The target is dephospho-CoA kinase from Gemmatimonadota.

Target sequence: MTPSSPSPGSRPVPSEEALLPSKEALQVGLTGNVASGKSTVARVWSHMGIPVVSADDLAREAVAPGTAGLEAVVELMGPEVRAADGGLDRAAVRRRVFRDPELRERLEAILHPRIAELRAAWVRDREGEGHRILVSEVPLLFEADLAHHFHRVVVVHTDAHLRRERLVRDRGLDQEEARRIMDAQGDPDAKRRAAHHVLVNHGSRGELEAAARALMERLQAEAGAGAGPGGEAAP

Starting minibinder: MKRNRKLSSDEAIELLRAFLRYLRKRTDGKTGSLPFLYYFLKSGDGEIDLEEVLELLRSITKSYGFDEEFFEEFLKRY

In silico complex, binder last:
Amino acid sequence: MTPSSPSPGSRPVPSEEALLPSKEALQVGLTGNVASGKSTVARVWSHMGIPVVSADDLAREAVAPGTAGLEAVVELMGPEVRAADGGLDRAAVRRRVFRDPELRERLEAILHPRIAELRAAWVRDREGEGHRILVSEVPLLFEADLAHHFHRVVVVHTDAHLRRERLVRDRGLDQEEARRIMDAQGDPDAKRRAAHHVLVNHGSRGELEAAARALMERLQAEAGAGAGPGGEAAP
Amino acid sequence: MKRNRKLSSDEAIELLRAFLRYLRKRTDGKTGSLPFLYYFLKSGDGEIDLEEVLELLRSITKSYGFDEEFFEEFLKRY
């Protein structure tokens, strides 16, 4: 328990939320390699009422039609990067920035603060609604050195041969294409060692779903446990 | 590795993942653009020229102060 003695001179202001210690939600990062079953876990948690946001969805929102982000990218790169549907033509942007590090840095400077603000606003809104656990789906979480942004990291892990079968079945790849993707993944055990939790996908969707539900129930108990599961307030 | 090959989004993402792991083992791991790069690798028609992805990886290599030999060694292992 932290002493209640704030810095000298601290006083409430009109917005209580801005000055009082916020009830911060437990921030959970969810990751896993291609075809690991990560999307199944995200769906289970969403159906349990846990807010889940994906990094891809935040990027899409940052440059959605009508946004200042889209217009800033168009100003930087010209009208050819506007897609027919009014959004951003990702392939056109890719062709310009992949070989040009200066342009890539400028694009990052446009997008990064907008994506960060969208995520921060999403977090504030969900905390204001009383949610105590928030999940961010981050496909390259460890590779981007993002683990330290989360209180808990959950990795969805599956065996290489099972991931290959799913790539063939679910994504329409032939066996050789799936094998090449699996060969490119490197050593998944490093991710497992850094994770706070591992959900193992043994090939059964129902088993993975049950494990995901059980893990979230444990996290909910931890998040609600200020007076409870530590045992000291109990008889 | 065929230079004219087209990659699916999944193949491109896994190539980027493999490279970033290779890079992180040889640096202290800063890669500030990944949500942005992932988003552009997931683009809608599903195919990306391998040479486009290689140009990105070379560009990242140079951004971290490494030379072409560093990049070619990655390709040899990949």

Every structure and every effect on binding here comes from a computer prediction of the interface, with nothing measured.

## Mutant 1: E11Q, L34G

With E11Q and L34G in the binder, predicted binding is essentially unchanged, and the starting design remains the running best. L34, in helix 2, rests against the target's E143 and A144, while glycine only grazes the target's L140 and A144. In helix 1, E11 has just a marginal contact with target I181, which glutamine gives up. Neither original side chain appears essential.

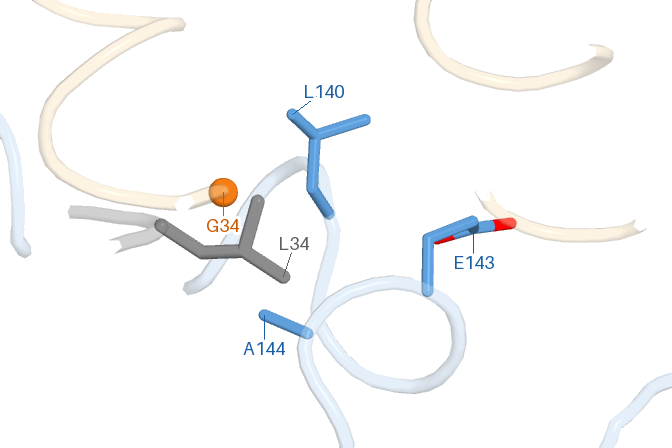
L34G near target L140, E143 and A144, with the old side chain in gray, the new in orange and target residues in blue. Each close-up shows one of several predicted models, with close polar atoms joined by dashes; the text goes by what most predictions agree on, which may be fewer bonds.

## Mutant 2: R17W, E47Y

The mutant carrying R17W and E47Y is predicted to bind more weakly. R17, in binder helix 1, forms a salt bridge with target E143 and hydrogen bonds to target N33 and the P139 backbone. Tryptophan still lies against the target's N33 and L140 but makes none of those polar links, and binder T31 also loses its hydrogen bond to the target. Loop residue E47 hardly reaches the target to begin with, so the missing arginine is the likelier cause.

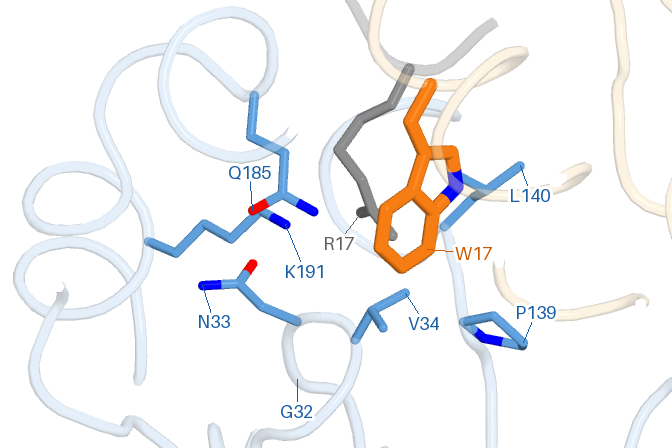
R17W among target residues including N33, P139 and L140.

## Mutant 3: R17E, S59D

R17E together with S59D lowers predicted affinity. Glutamate puts a negative charge where the binder had paired with the target's acidic E143, and it keeps only a contact with target L140. In helix 3, S59D trades a hydrogen bond to target R104 for a salt bridge with target R99. The binder also shifts, and its L20 and R21 stop packing against E143. The charge reversal is a plausible cause, though it is not tested alone.

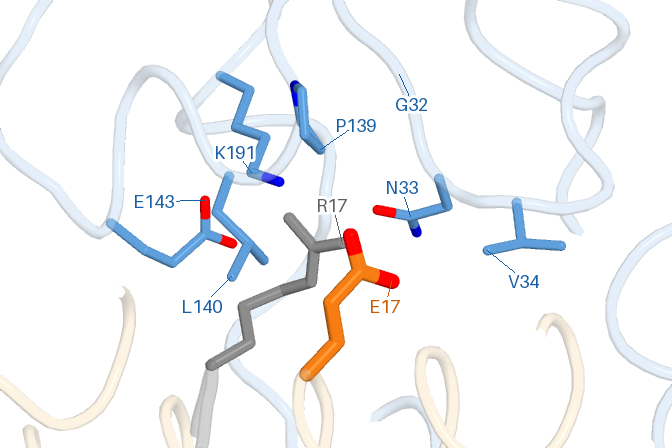
R17E with target N33, L140, E143 and their neighbors.

## Mutant 4: A18W, R24F

Making A18W and R24F, both in helix 1, is predicted to be harmful. Binder R24 hydrogen bonds to the backbone of target F142 and leans on E143. A phenyl ring cannot donate that bond, and it settles against target D145 instead. The new tryptophan reaches target L173, but binder R17 loses its bond to the target's P139 backbone. Added hydrophobic contact seems a poor exchange for these hydrogen bonds.

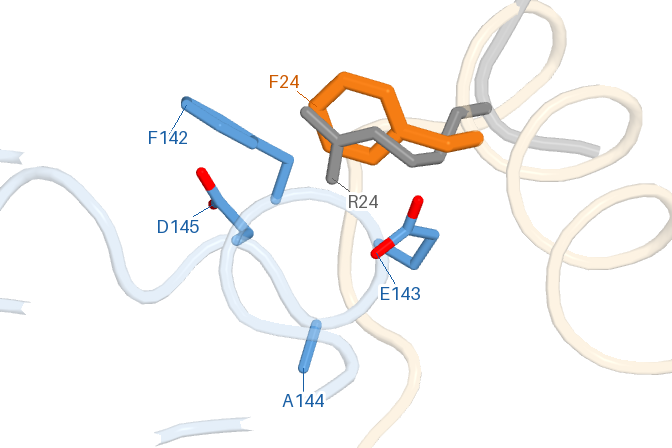
R24F beside target F142, E143, A144 and D145.

## Mutant 5: R24K, L56Y

After R24K and L56Y, predicted binding is weaker. Lysine keeps the hydrogen bond to target F142 and swaps contact with E143 for a salt bridge to D145. In helix 3, tyrosine still meets the target's F98 and R104, but L56's backbone-to-backbone bond with F98 is gone. Binder E55 and S59 also lose their links to target R99 and R104, which suggests that the larger ring disturbs how this helix sits.

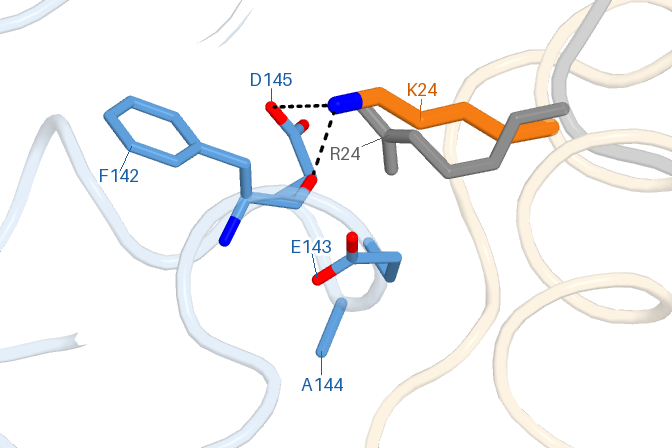
R24K and the target stretch from F142 to D145.

## Mutant 6: E14Q, R21Y, S43E

Combining E14Q, R21Y and S43E gives lower predicted affinity. R21, in helix 1, supplies a second salt bridge to target E143 and a hydrogen bond to the target's Q185 backbone, whereas tyrosine finds no lasting contact. E14Q gives up packing against target V34 and I181, and loop position 43 stays peripheral. Either of the helix 1 losses could account for the result.

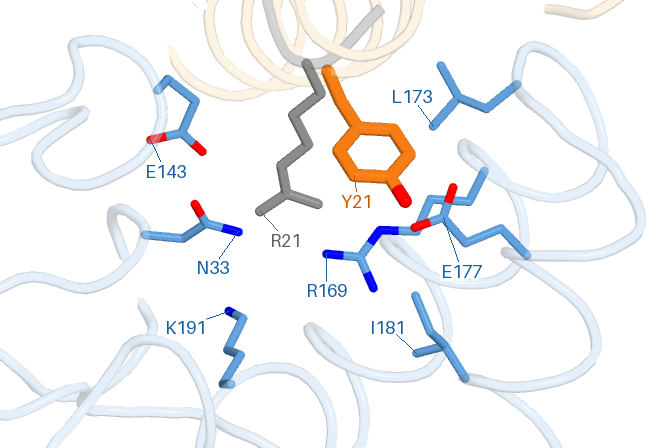
R21Y with target residues including N33, E143 and K191.

## Mutant 7: E11V, Y38F, F40R

With E11V, Y38F and F40R, the design is predicted to bind far more weakly. F40, in helix 2, occupies a largely hydrophobic pocket formed by target L88, R90, V93, L107 and L111. Arginine leaves it and pairs with target E108, probably because a charge is costly to bury there. Binder residue 38 moves from target D56 and P139 to F98, and binder L20, R24 and Y39 each lose a contact. V11's new packing against target R171 and L173 does not make up for this.

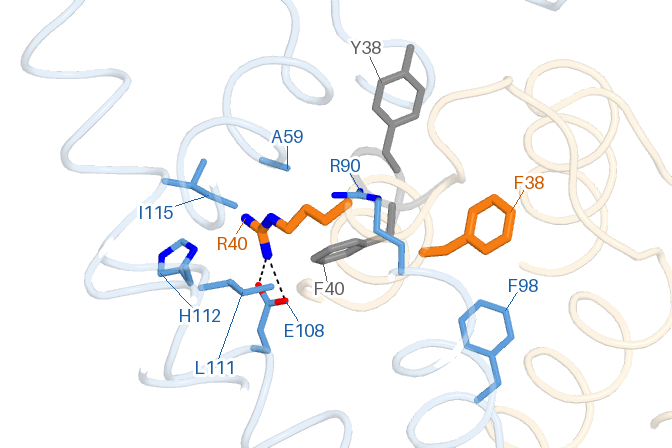
F40R and Y38F near target F98, E108 and L111, with the old binder superimposed on the new pose.

## Mutant 8: R21M, F40R, E52G

The trio of R21M, F40R and E52G is predicted to be very harmful. The binder cannot be placed reliably on the target, so there are no new contacts to interpret. The mutations remove the F40 ring and two salt bridges, from binder R21 to target E143 and from binder E52 to target R94. F40R is shared with the previous mutant, which makes it a suspect without proving the case.

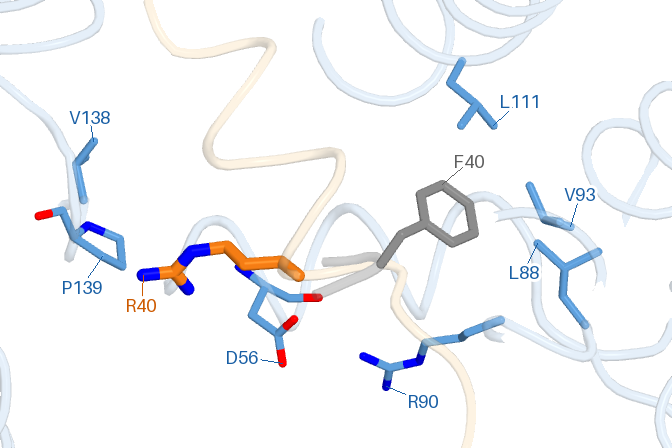
F40R near target L88, R90, V93 and L111, with the mutant superimposed on the earlier design's pose.

## Mutant 9: R5K, P35A

R5K and P35A make predicted binding stronger, and both are carried forward in the new running best. The contacts do not explain the gain. Loop residue K5 has no steady partner, A35 only brushes target A144, and binder R17 even loses its hydrogen bond to target N33. Alanine generally suits a helix better than proline, so it may steady helix 2, but the two mutations are not tested separately.

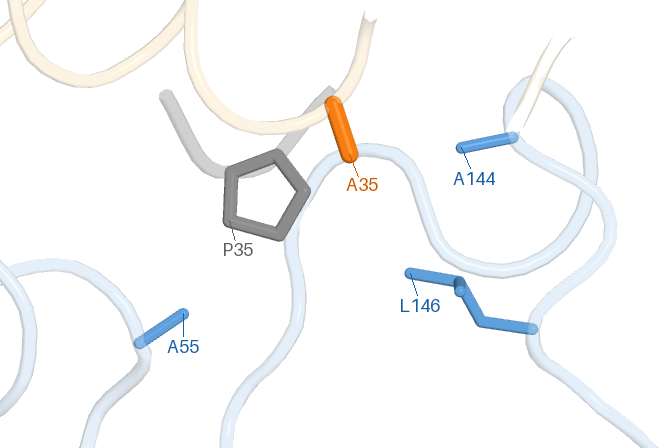
P35A with target A55, A144 and L146.

## Mutant 10: R21K, S63W

Adding R21K and S63W leaves predicted affinity lower than that of the new running best. Lysine preserves the salt bridge to target E143 and the bond to the Q185 backbone, but lacks the hydrogen bond to target N33 and the packing against Q185 that arginine has in this design. In helix 3, W63 gains contact with target P101 and E105. Arginine's broader hydrogen-bonding group may matter, or the tryptophan may be an awkward fit.

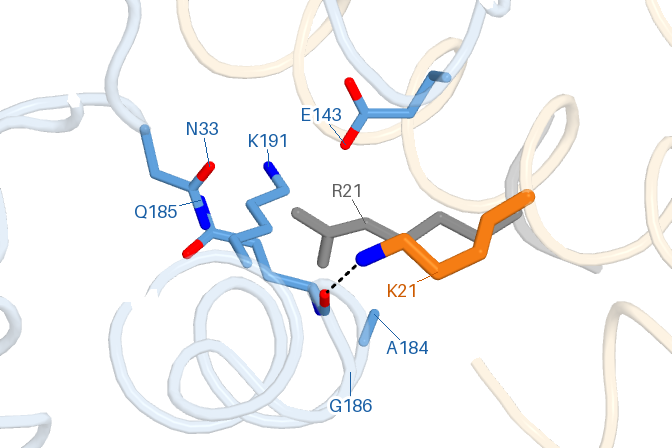
R21K among target residues including N33, E143 and Q185.

## Mutant 11: K30S, S33G, E55D

The mutant with K30S, S33G and E55D is predicted to bind more tightly and becomes the running best. In the preceding best, binder E55 only skims target F98 and R99, while the shorter aspartate forms a salt bridge with R99. Positions 30 and 33 make little or no contact before or after. Elsewhere, binder R17 and R24 regain hydrogen bonds to target N33 and F142. The gain may therefore reflect better seating overall as well as the new charge pair.

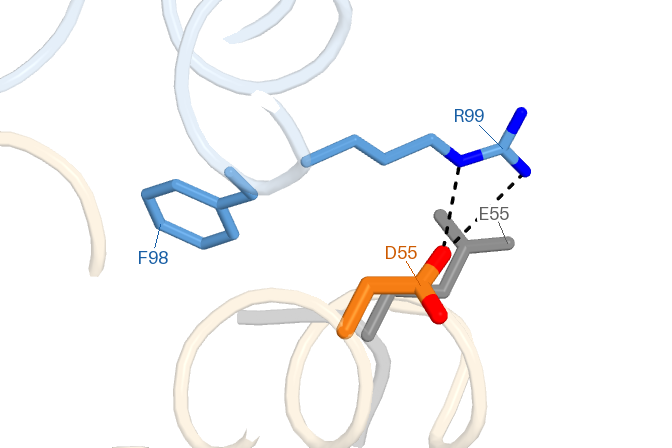
E55D beside target F98 and R99.

## Mutant 12: R17Q, S43M

R17Q paired with S43M makes predicted binding much weaker. Glutamine touches only target L140, without arginine's salt bridge to E143 or hydrogen bond to N33, and binder R24 and T31 lose contacts too. M43 stays at the fringe, near target R90. Aromatic, acidic and neutral polar replacements for R17 have now all accompanied weaker predicted binding, which points to a need for its long, positive side chain.

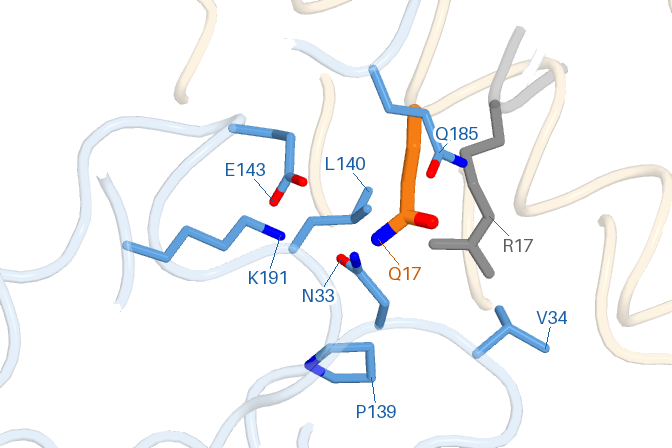
R17Q with target residues including N33, L140 and E143.

## Mutant 13: E52W, L56I, S59Y

Changing helix 3 with E52W, L56I and S59Y sharply lowers predicted affinity. W52 lies against target R94 and F98 but cannot form the salt bridge to R94. Isoleucine, branched close to the backbone, loses both of L56's links to target F98. Y59 meets target P101 in place of serine's hydrogen bond to R104. Each mutation removes a polar interaction, so all three may contribute.

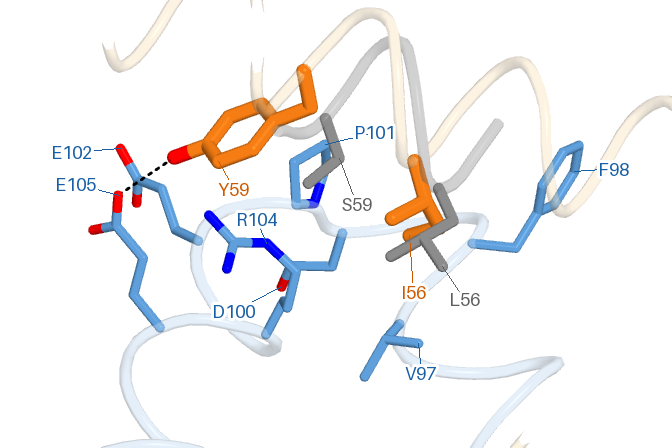
S59Y and L56I near target residues including F98, P101 and R104.

## Mutant 14: R21H, L37I, F40I

R21H, L37I and F40I together are predicted to be strongly harmful. Histidine loses the salt bridge to target E143 and contacts G186 instead. I40 no longer reaches target L88, L107 or L111, and binder F36 picks up contacts with target V63, L88 and I115, as though helix 2 were adjusting to an underfilled pocket. I37 keeps its contact with target R104 and adds a backbone hydrogen bond to E108, so it looks the least likely culprit.

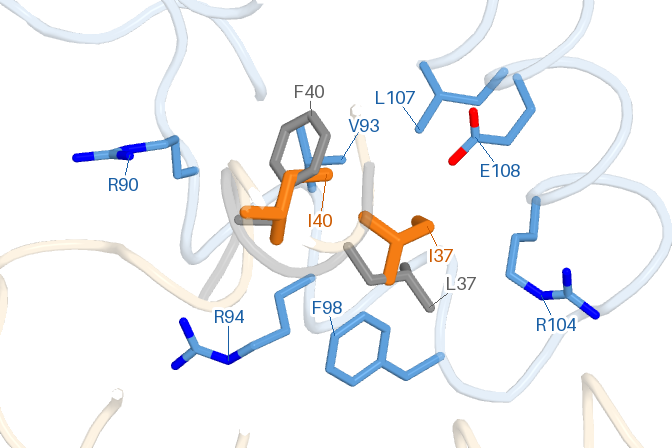
F40I and L37I with target residues including V93, F98, R104 and E108.

## Mutant 15: F36M, S43M

With F36M and S43M, predicted affinity is far lower. The F36 ring, in helix 2, sits against target R104, L107, E108 and L111. Flexible methionine drops the first two and reaches target I115. M43 gains contact with target R90 and V93, yet binder R17 and R24 each lose a hydrogen bond. The ring may help hold the binder in register, although S43M appears in two mutants with large predicted losses and cannot be cleared.

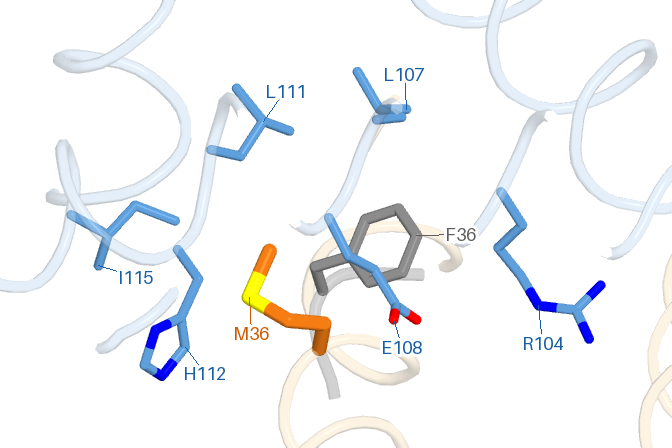
F36M among target residues including R104, L107, L111 and I115.

## The overall best and what the target wants

The overall best is mutant 11, which carries R5K, K30S, S33G, P35A and E55D. It is predicted to bind more tightly than the starting design, and its interface is modelled with confidence.

Final sequence: MKRNKKLSSDEAIELLRAFLRYLRKRTDGSTGGLAFLYYFLKSGDGEIDLEEVLDLLRSITKSYGFDEEFFEEFLKRY

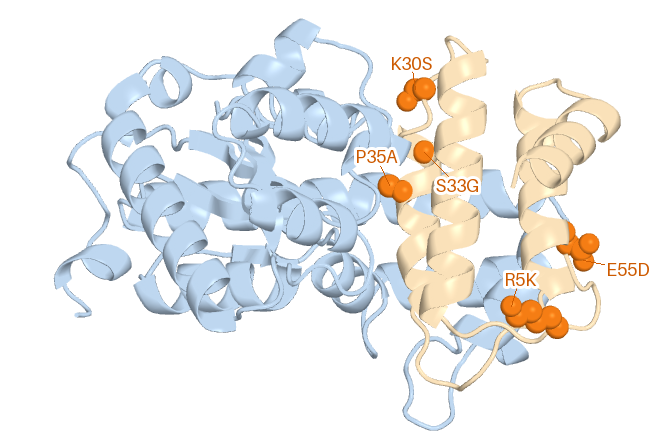
The final complex, with the target in pale blue, the binder in pale orange and side chains that differ from the start as orange spheres.

Every mutant combines mutations, so preferences at single positions are inferences. On binder helix 1, the predictions favor arginines at 17, 21 and 24, gathered around target E143 and hydrogen bonding to nearby residues. On helix 2, they favor phenylalanines at 36 and 40 against the hydrophobic surface around target L107 and L111, and alanine over proline at 35. Binder Y39 also makes broad contact, but is never varied.

On helix 3, the favored pattern is acidic residues at 52 and 55 facing target R94 and R99, leucine at 56 against target F98, and serine at 59 bonding to target R104. The predictions argue against replacing the three arginines, putting a charged or smaller side chain at 40, and trading salt bridges or hydrogen bonds for aromatic bulk.